# Side-chain recognition between a minibinder and an alphaproteobacterial membrane protein

The target was a membrane protein from Alphaproteobacteria, possibly a single domain of it.

Target sequence: MKKNLTRTVSLFLSAAVLAGCTNFPKAFDHSGNPFTQPFNYEEAQALQTDAATFKGALVKEYQALATKEGVEWADWFDSDFFARKAIKVAASENGLPPEDPALWRFSKQEQAQFTDGYNALNAALETSRSSLPVLSAKAQASFDCWVEEQEEGWQHDEIAKCKDQFAEALNRLTGAQEKLTQQPAPKMELDLAKLYTVFFDFDSAVITPVGQQVLQALVQDWGAQAVNYALIGHTDRAGSQAYNKSLSERRAQSVKTFISELGLPGDKISTTGMGESAPAVATQDGVREAKNRRVVIEVQQ

Starting binder sequence: MRELLEKLGLYDLTEEEFEEEAEEFAEYLEENPDIPVSLVKAILILFFASMVENKFSEEFQREMMQVLSDIYFDHRERYRRAR

Folding the sequences together gives this model.
């Protein structure tokens, strides 16, 4: 007979309380402690790879995931997972496939979602591992991150981050495949050449240094031509709709002021604020999203 | 944290007693593959805290980290097969 069923119950009850606590890892000092890095971390980081190949790029992605996760004890197991994966990929002939969600245990709804993502990922990877190895590796590693974090289920912010990274990487991969294998749709290619985007920090209408570089490129590309500029401001869904409408208008106006100071004719520049009503990335109400905090500039000939 | 570990019987242990507790937990997990992964992780973090609060040697702690990591990933594999 196992000793002390009362202690076993107490362990599970205490663990259930801790699993609901977002600050549990902060109770432990990790500085200079052998627990700050997982067992396989040093071996994984010592791997020598050719990042120009799919296999080597994939090792690099898993090395980066292991490094990012190794700061807190709650993240320690995730770091070791990716360290172990980097080592396995390096030992393989051609890399490893994405994690197959059918081999993982998820709810019915989660299983359907992962199956859709897995199928889309594998379709993209079939032709792109050799032609687009870095984007392919990023998409696969981000998918594996999403699968691993979802089965664990504890850290909702980490799940959302991996999911968003996967969606972005897959979109970039499929977009790049279109350019390599087929002529892009003439309308879409033309529209991209006339579109510029400036991103903003939370609750700010101040143009960042990166945003200033984008706007300087806009002026360099089009400033000598007789064109119009449509500036459309956006926010994420954090805050009220009325507040976000005003903020989006202020963002568009900040951009207009900046490009006018660079020499663009103000009577050729229109501004509109959309608030949170036209997001680039769909989110629930109240969610901050950096990709939605933006001004889109369309050059109109 | 020390007060919680005392209530759980994970404080004031020798290294041998700690190894016995980890082994007993691993055997329990082998018999109970449906335990949610998040609960297993939380319990193993309590084992980490126990090693620190009992001030076990660095060599013992490093060795046990490998053991606890293997317990965790072995459970996740059994959890998947039990679906």
């Amino acid at each position: 007979m196992k000793k002390n069923l009362t202690r076993t119950v107490s362990l599970f009850l205490s663990a259930a309380v801790l699993a609901g606590c977002t600050n549990f890892p902060k109770a432990f000092d990790h500085s200079g402690n052998p627990f700050t890095q997982p067992f396989n971390y040093e071996e994984a980081q010592a791997l020598q790879t050719d990042a120009a190949t799919f296999k080597g790029a994939l090792v690099k992605e898993y090395q980066a995931l292991a490094t990012k996760e190794g700061v807190e004890w709650a993240d320690w197991f995730d770091s070791d997972f990716f360290a172990r994966k980097a080592i396995k990929v390096a030992a393989s002939e051609n890399g490893l496939p994405p994690e197959d969600p059918a081999l993982w245990r998820f709810s019915k709804q989660e299983q359907a979602q992962f199956t859709d993502g897995y199928n889309a990922l594998n379709a993209a990877l079939e032709t792109s591992r050799s032609s687009l190895p870095v984007l392919s590796a990023k998409a696969q590693a981000s998918f594996d991150c999403w699968v691993e974090e979802q089965e664990e289920g504890w850290q909702h912010d980490e799940i959302a981050k991996c999911k968003d990274q996967f969606a972005e990487a897959l979109n970039r991969l499929t977009g790049a495949q279109e350019k390599l294998t087929q002529q892009p749709a003439p309308k879409m290619e033309l529209d991209l050449a006339k579109l510029y985007t400036v991103f903003f920090d939370f609750d700010s209408a101040v143009i960042t240094p990166v945003g200033q570089q984008v706007l300087q490129a806009l002026v360099q590309d089009w400033g000598a031509q007789a064109v119009n500029y449509a500036l459309i401001g956006h926010t994420d869904r954090a805050g009220s709709q009325a507040y976000n409408k005003s903020l989006s208008e202020r963002r568009a106006q900040s951009v207009k002021t900046f490009i006018s100071e660079l020499g663009l004719p103000g009577d050729k520049i229109s501004t509109t604020g959309m608030g949170e009503s036209a997001p680039a990335v769909a989110t629930q109400d109240g969610v901050r999203e950096a990709k939605n905090r933006r001004v889109v500039i369309e050059v109109q000939q | 944290m020390r007060e919680l570990l005392e209530k759980l019987g994970l404080y004031d242990l020798t290294e041998e007693e700690f190894e016995e507790e980890a082994e007993e937990f691993a055997e329990y997990l082998e018999e109970n593959p449906d335990i949610p992964v998040s609960l297993v992780k939380a319990i193993l973090i309590l084992f980490f805290a126990s090693m620190v609060e009992n001030k076990f040697s660095e060599e013992f702690q490093r060795e046990m980290m490998q053991v606890l990591s293997d317990i965790y990933f072995d459970h996740r594999e059994r959890y998947r097969r039990a679906r």

All structures and outcomes here were computed predictions, and none was confirmed by experiment.

## Helix 3 and the target's aromatic residues

The first replacement was L44→V, in the binder's helix 3, where leucine rested against target F77. This variant was predicted to bind far more weakly than the starting design, which was retained. The model could not place it reliably on the target. Valine is shorter and less suited to a helix, so it may have failed to reach the ring or unsettled the backbone.

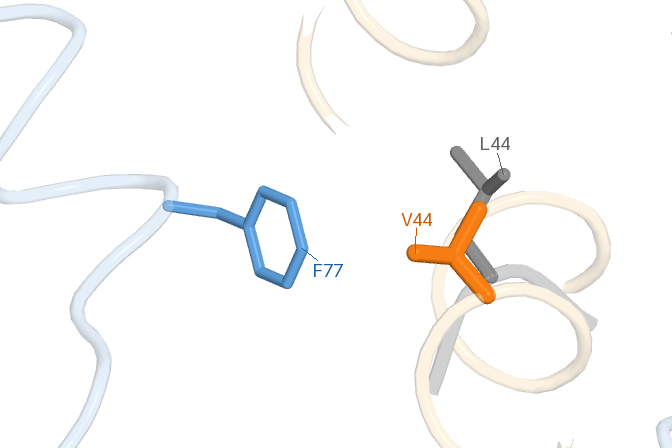
L44→V beside target F77, with the old side chain gray, the new one orange and the target's residues blue. The close-ups each come from a single predicted structure, whose polar contacts are dashed; only those that persist from model to model count as bonds in the text.

The next variant combined L10→F + E27→D + K41→V + I45→M. Binder L10 grazed target R7 and L11, while E27 had no lasting partner. Binder K41 formed salt bridges with target D78 and E152, and I45 nestled among target F24, F28, W73, A74 and W154. Once these replacements were introduced, the predicted interaction weakened sharply, and they were dropped. No dependable complex emerged. Losing the lysine's charge was a plausible cause, but could not be separated from the other changes.

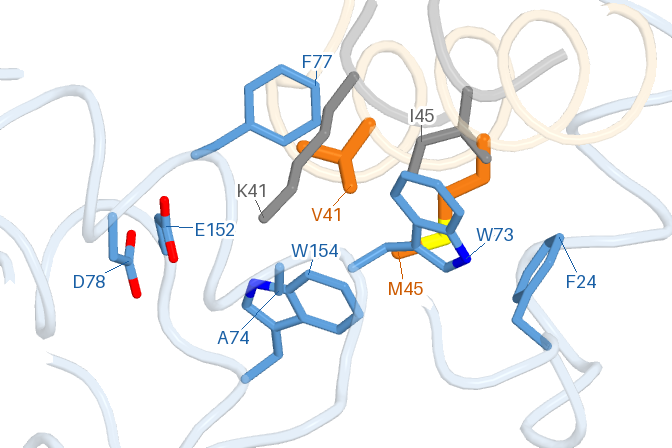
K41→V + I45→M among target F24, W73, F77, D78, E152 and W154.

S38→Y enlarged a serine in binder helix 3 that lay against target W154. The variant looked like a better binder in the prediction and became the best design so far. Tyrosine kept the W154 contact and also reached target A19, probably burying nonpolar surface that serine had left uncovered.

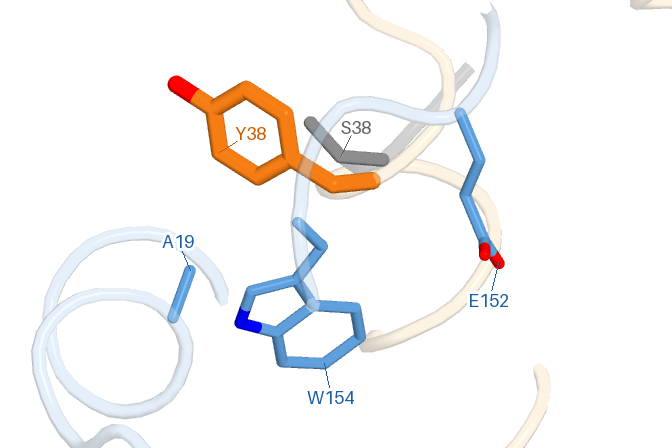
S38→Y near target A19, E152 and W154.

## The acidic patch and neighbouring W154

R76→M removed a charge from binder helix 4. The arginine had formed salt bridges with target E148 and E151, hydrogen-bonded to the E148 backbone and leaned on E152. With methionine in place, the binder was predicted to underperform the best design so far, so arginine stayed. Methionine met target F81 instead, a nonpolar contact that apparently could not repay the lost polar network.

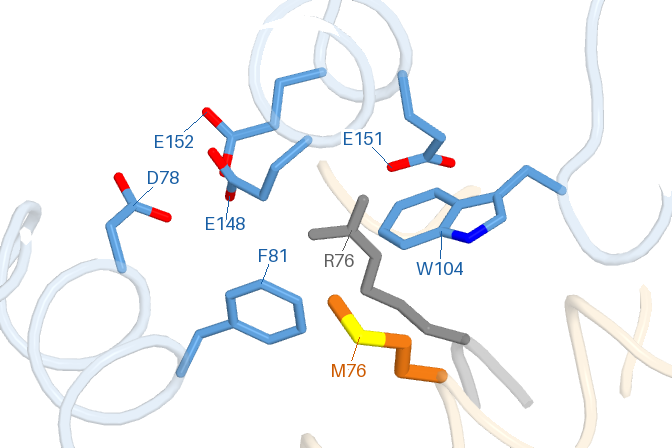
R76→M with target F81, E148, E151 and E152.

Y38→F took the hydroxyl off the binder ring that touched target A19 and W154. Predicted binding was comparable to that of the best design so far, and tyrosine was kept. Phenylalanine made the same two contacts, suggesting that the ring supplied the benefit and the hydroxyl added little.

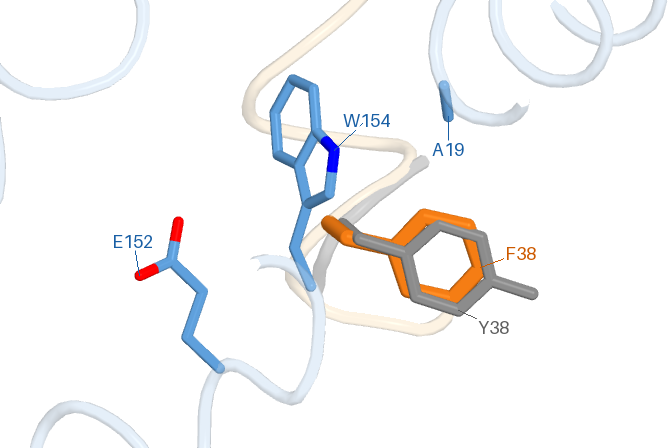
Y38→F near target A19, E152 and W154.

I35→V + L44→D + V52→A + R80→D followed. Binder I35 touched target F12, L44 touched target F77, and V52 had no persistent contact. Binder R80 lay against target W104 and formed a salt bridge with E151. Once these were introduced, the modelled interaction became much weaker, and none was kept. The binder's position was left unresolved. Aspartate would be expected to suit neither the nonpolar face of F77 nor the negative charge of E151, although no single replacement could be blamed.

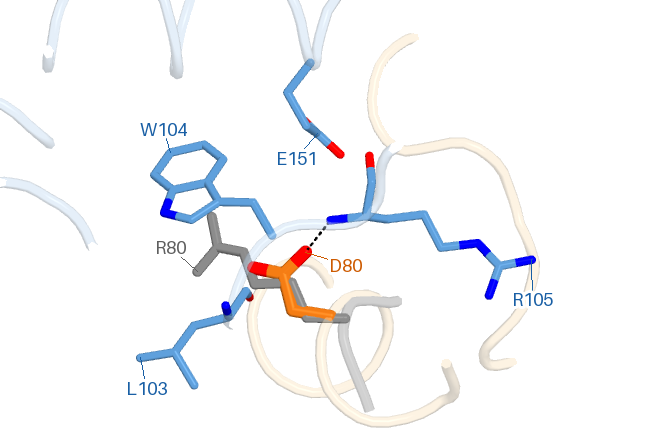
R80→D beside target W104, R105 and E151.

Another variant carried V37→P + Q61→K + R76→K + Y79→R. Binder V37 touched target E152, Q61 touched target F35, and R76 paired with target E148 and E151. Binder Y79 lay against target R105 and E151, with a backbone hydrogen bond to R105. The variant looked like a far worse binder in the model and was set aside. It had no trustworthy placement. Arginine at 79 might have repelled R105, and lysine at 76 offered fewer hydrogen-bond donors, but neither effect was isolated.

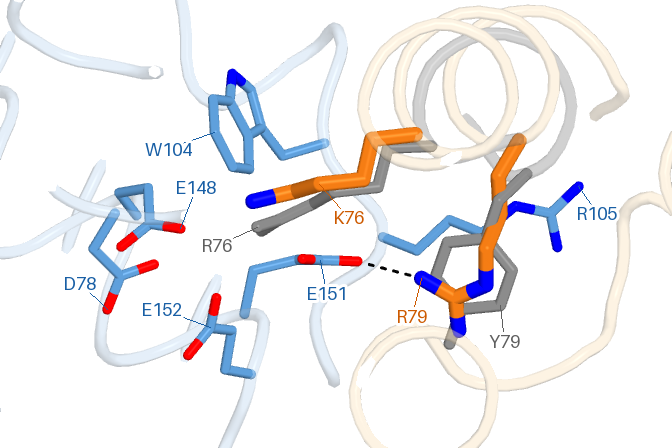
R76→K + Y79→R with target R105, E148, E151 and E152.

V37→P was then made alone, at the start of binder helix 3, where valine contacted target E152. With proline in place, the binder was predicted to outperform the best design so far, and it took over that role. Proline only brushed target E151 and E152, but binder R76 gained a salt bridge to E152 as several other contacts came and went. Proline often fits the first turn of a helix and may have steadied this one. The preceding variant's loss therefore probably involved its other replacements.

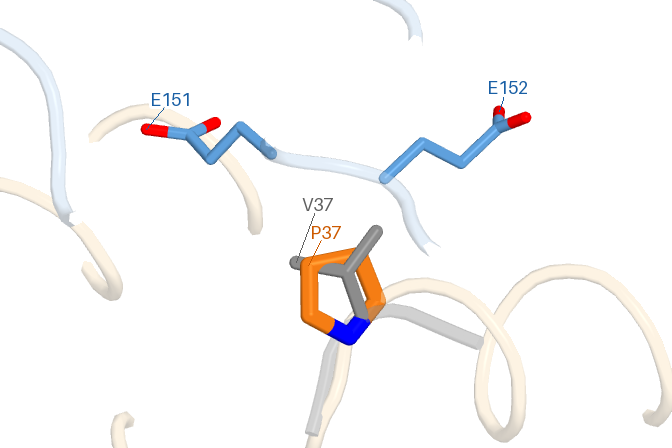
V37→P next to target E151 and E152.

## The surface around target F28 and W73

L46→V shortened a side chain of binder helix 3 that rested on target F28. The variant was predicted to bind more weakly than the best design so far, and leucine remained. Valine lost F28 and merely skimmed target L18. As at position 44, leucine's reach or its preference for helices seemed to matter.

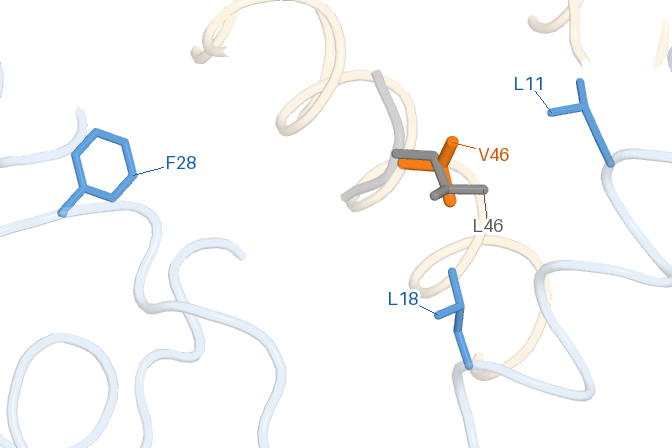
L46→V with target L11, L18 and F28.

I45→K + R62→K + Q66→H + A82→R altered binder helices 3 and 4. I45 touched target F28, W73 and A74, while R62 lay on target F35 and F39 and formed a salt bridge with E42. Q66 hydrogen-bonded to target D80 and the F39 backbone, and A82 grazed target R105. Once these were introduced, the predicted interaction weakened greatly, and the set was discarded.

The binder shifted on the target. Its K45 only skimmed target F24 and A74, K62 had no regular partner, H66 touched F39 without the hydrogen bonds, and R82 still grazed R105. A charge in the nonpolar site at 45 may have been costly, but so may the lost polar bonds.

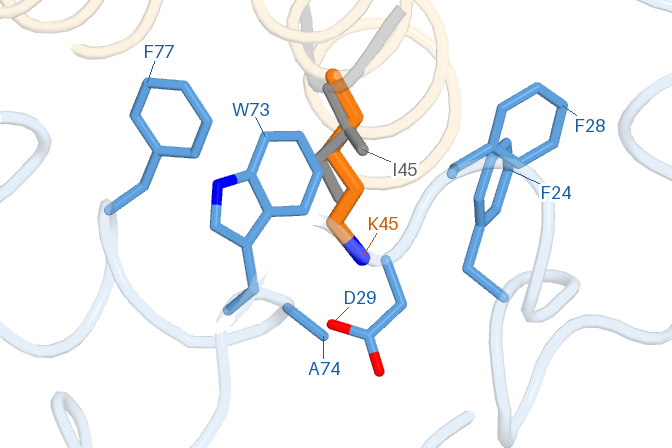
I45→K among target F24, F28, W73, A74 and F77.

V52→A trimmed a residue of binder helix 3 that by then contacted target G32 and W73. The variant looked like a worse binder in the prediction than the best design so far, so valine was retained. Alanine held neither contact, probably because a lone methyl group could not span the gap.

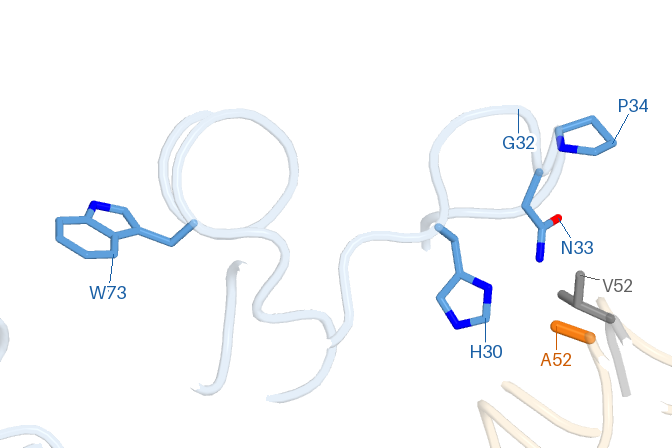
V52→A near target H30, G32 and W73.

## Helix 3 opposite target H30 and D75

In E19→A + A49→D + E53→V + H75→F, only binder A49 had touched the target, and then only lightly at W73. With these replacements in place, the binder was predicted to outperform the best design so far, and all were carried forward. D49 lay against target F28 and hydrogen-bonded to H30, while the other three still made no lasting target contact. Binder K41 also gained a salt bridge to target D75. The H30 bond offered the most direct explanation, although indirect help from the other replacements remained possible.

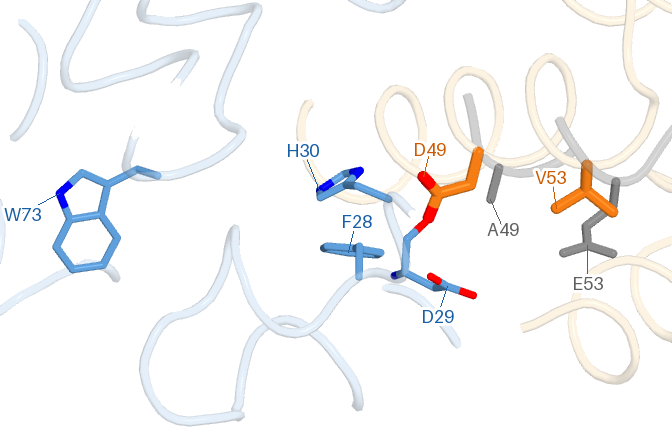
A49→D + E53→V with target F28, D29, H30 and W73.

D49→V put a nonpolar side chain in place of the binder aspartate that touched target F28 and bonded to H30. Predicted binding was weaker than for the best design so far, and aspartate stayed. Valine preserved the F28 contact but could not form the hydrogen bond, which supported a role for that bond.

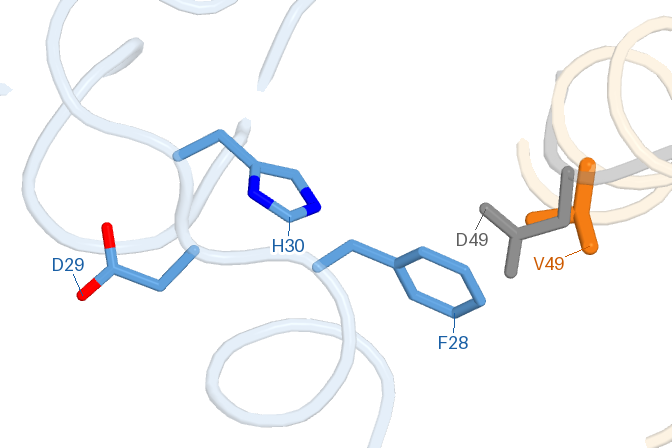
D49→V beside target F28, D29 and H30.

K41→R kept the positive charge of a binder lysine that formed salt bridges with target D75, D78 and E152, hydrogen-bonded to Q155 and touched F77. Once arginine was introduced, the modelled interaction weakened, so lysine was retained. Arginine held D75, E152 and F77 but lost D78 and Q155. Its broad, flat end group probably fitted this cluster less well than lysine's compact tip.

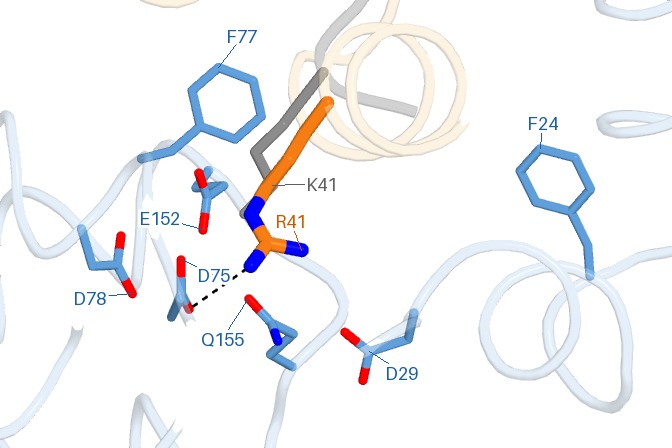
K41→R among target D75, F77, D78, E152 and Q155.

D49→R reversed the charge on the binder residue facing target F28 and H30. The variant looked like a worse binder in the model than the best design so far and was not kept. Arginine, like valine, touched F28 without bonding to H30. Both results suggested that the site preferred a short hydrogen-bond acceptor.

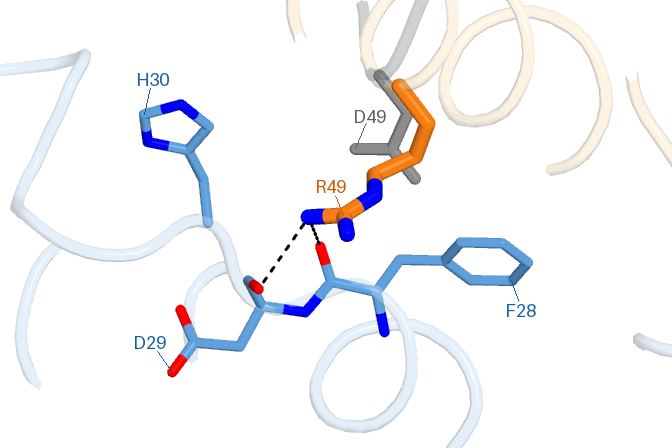
D49→R beside target F28, D29 and H30.

## What the target asked of a binder

The best design overall carried E19→A + V37→P + S38→Y + A49→D + E53→V + H75→F. It had a confidently modelled interface and was predicted to bind far better than the starting design.

Final binder sequence: MRELLEKLGLYDLTEEEFAEEAEEFAEYLEENPDIPPYLVKAILILFFDSMVVNKFSEEFQREMMQVLSDIYFDFRERYRRAR

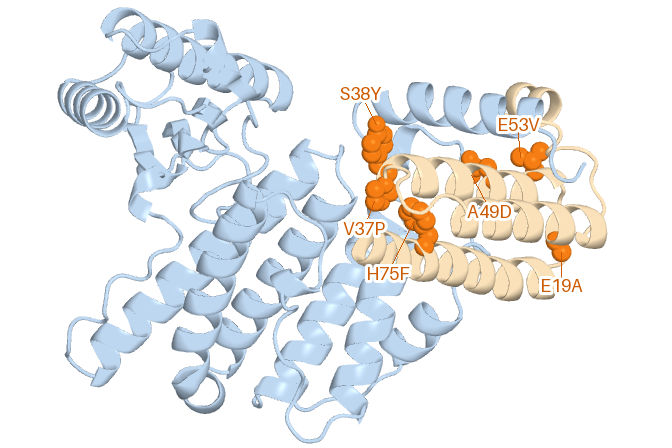
The whole final complex, with the target pale blue, the binder pale orange and the side chains that differ from the start as orange spheres.

The predictions favored a binder whose helix 3 met the target's aromatic residues with nonpolar side chains of sufficient reach: leucine at 44 against F77, leucine at 46 against F28, and tyrosine or phenylalanine at 38 against W154 and A19. They also favored proline at 37 and valine over alanine at 52, although the latter's contacts varied between models. Isoleucine at 45 touched target F28 and F77, but was never replaced alone.

Among polar residues, the predictions favored lysine at binder position 41 for target D75, D78 and E152, arginine at 76 for target E148, E151 and E152, and aspartate at 49 for target H30. They argued against shortening binder positions 44, 46 or 52, removing the charge at 76, giving up the hydrogen bond at 49, or treating arginine as equivalent to lysine at 41. Less certainly, since these came only in combinations, they also disfavored charged residues at 44 or 45 and an acid at 80 facing target E151.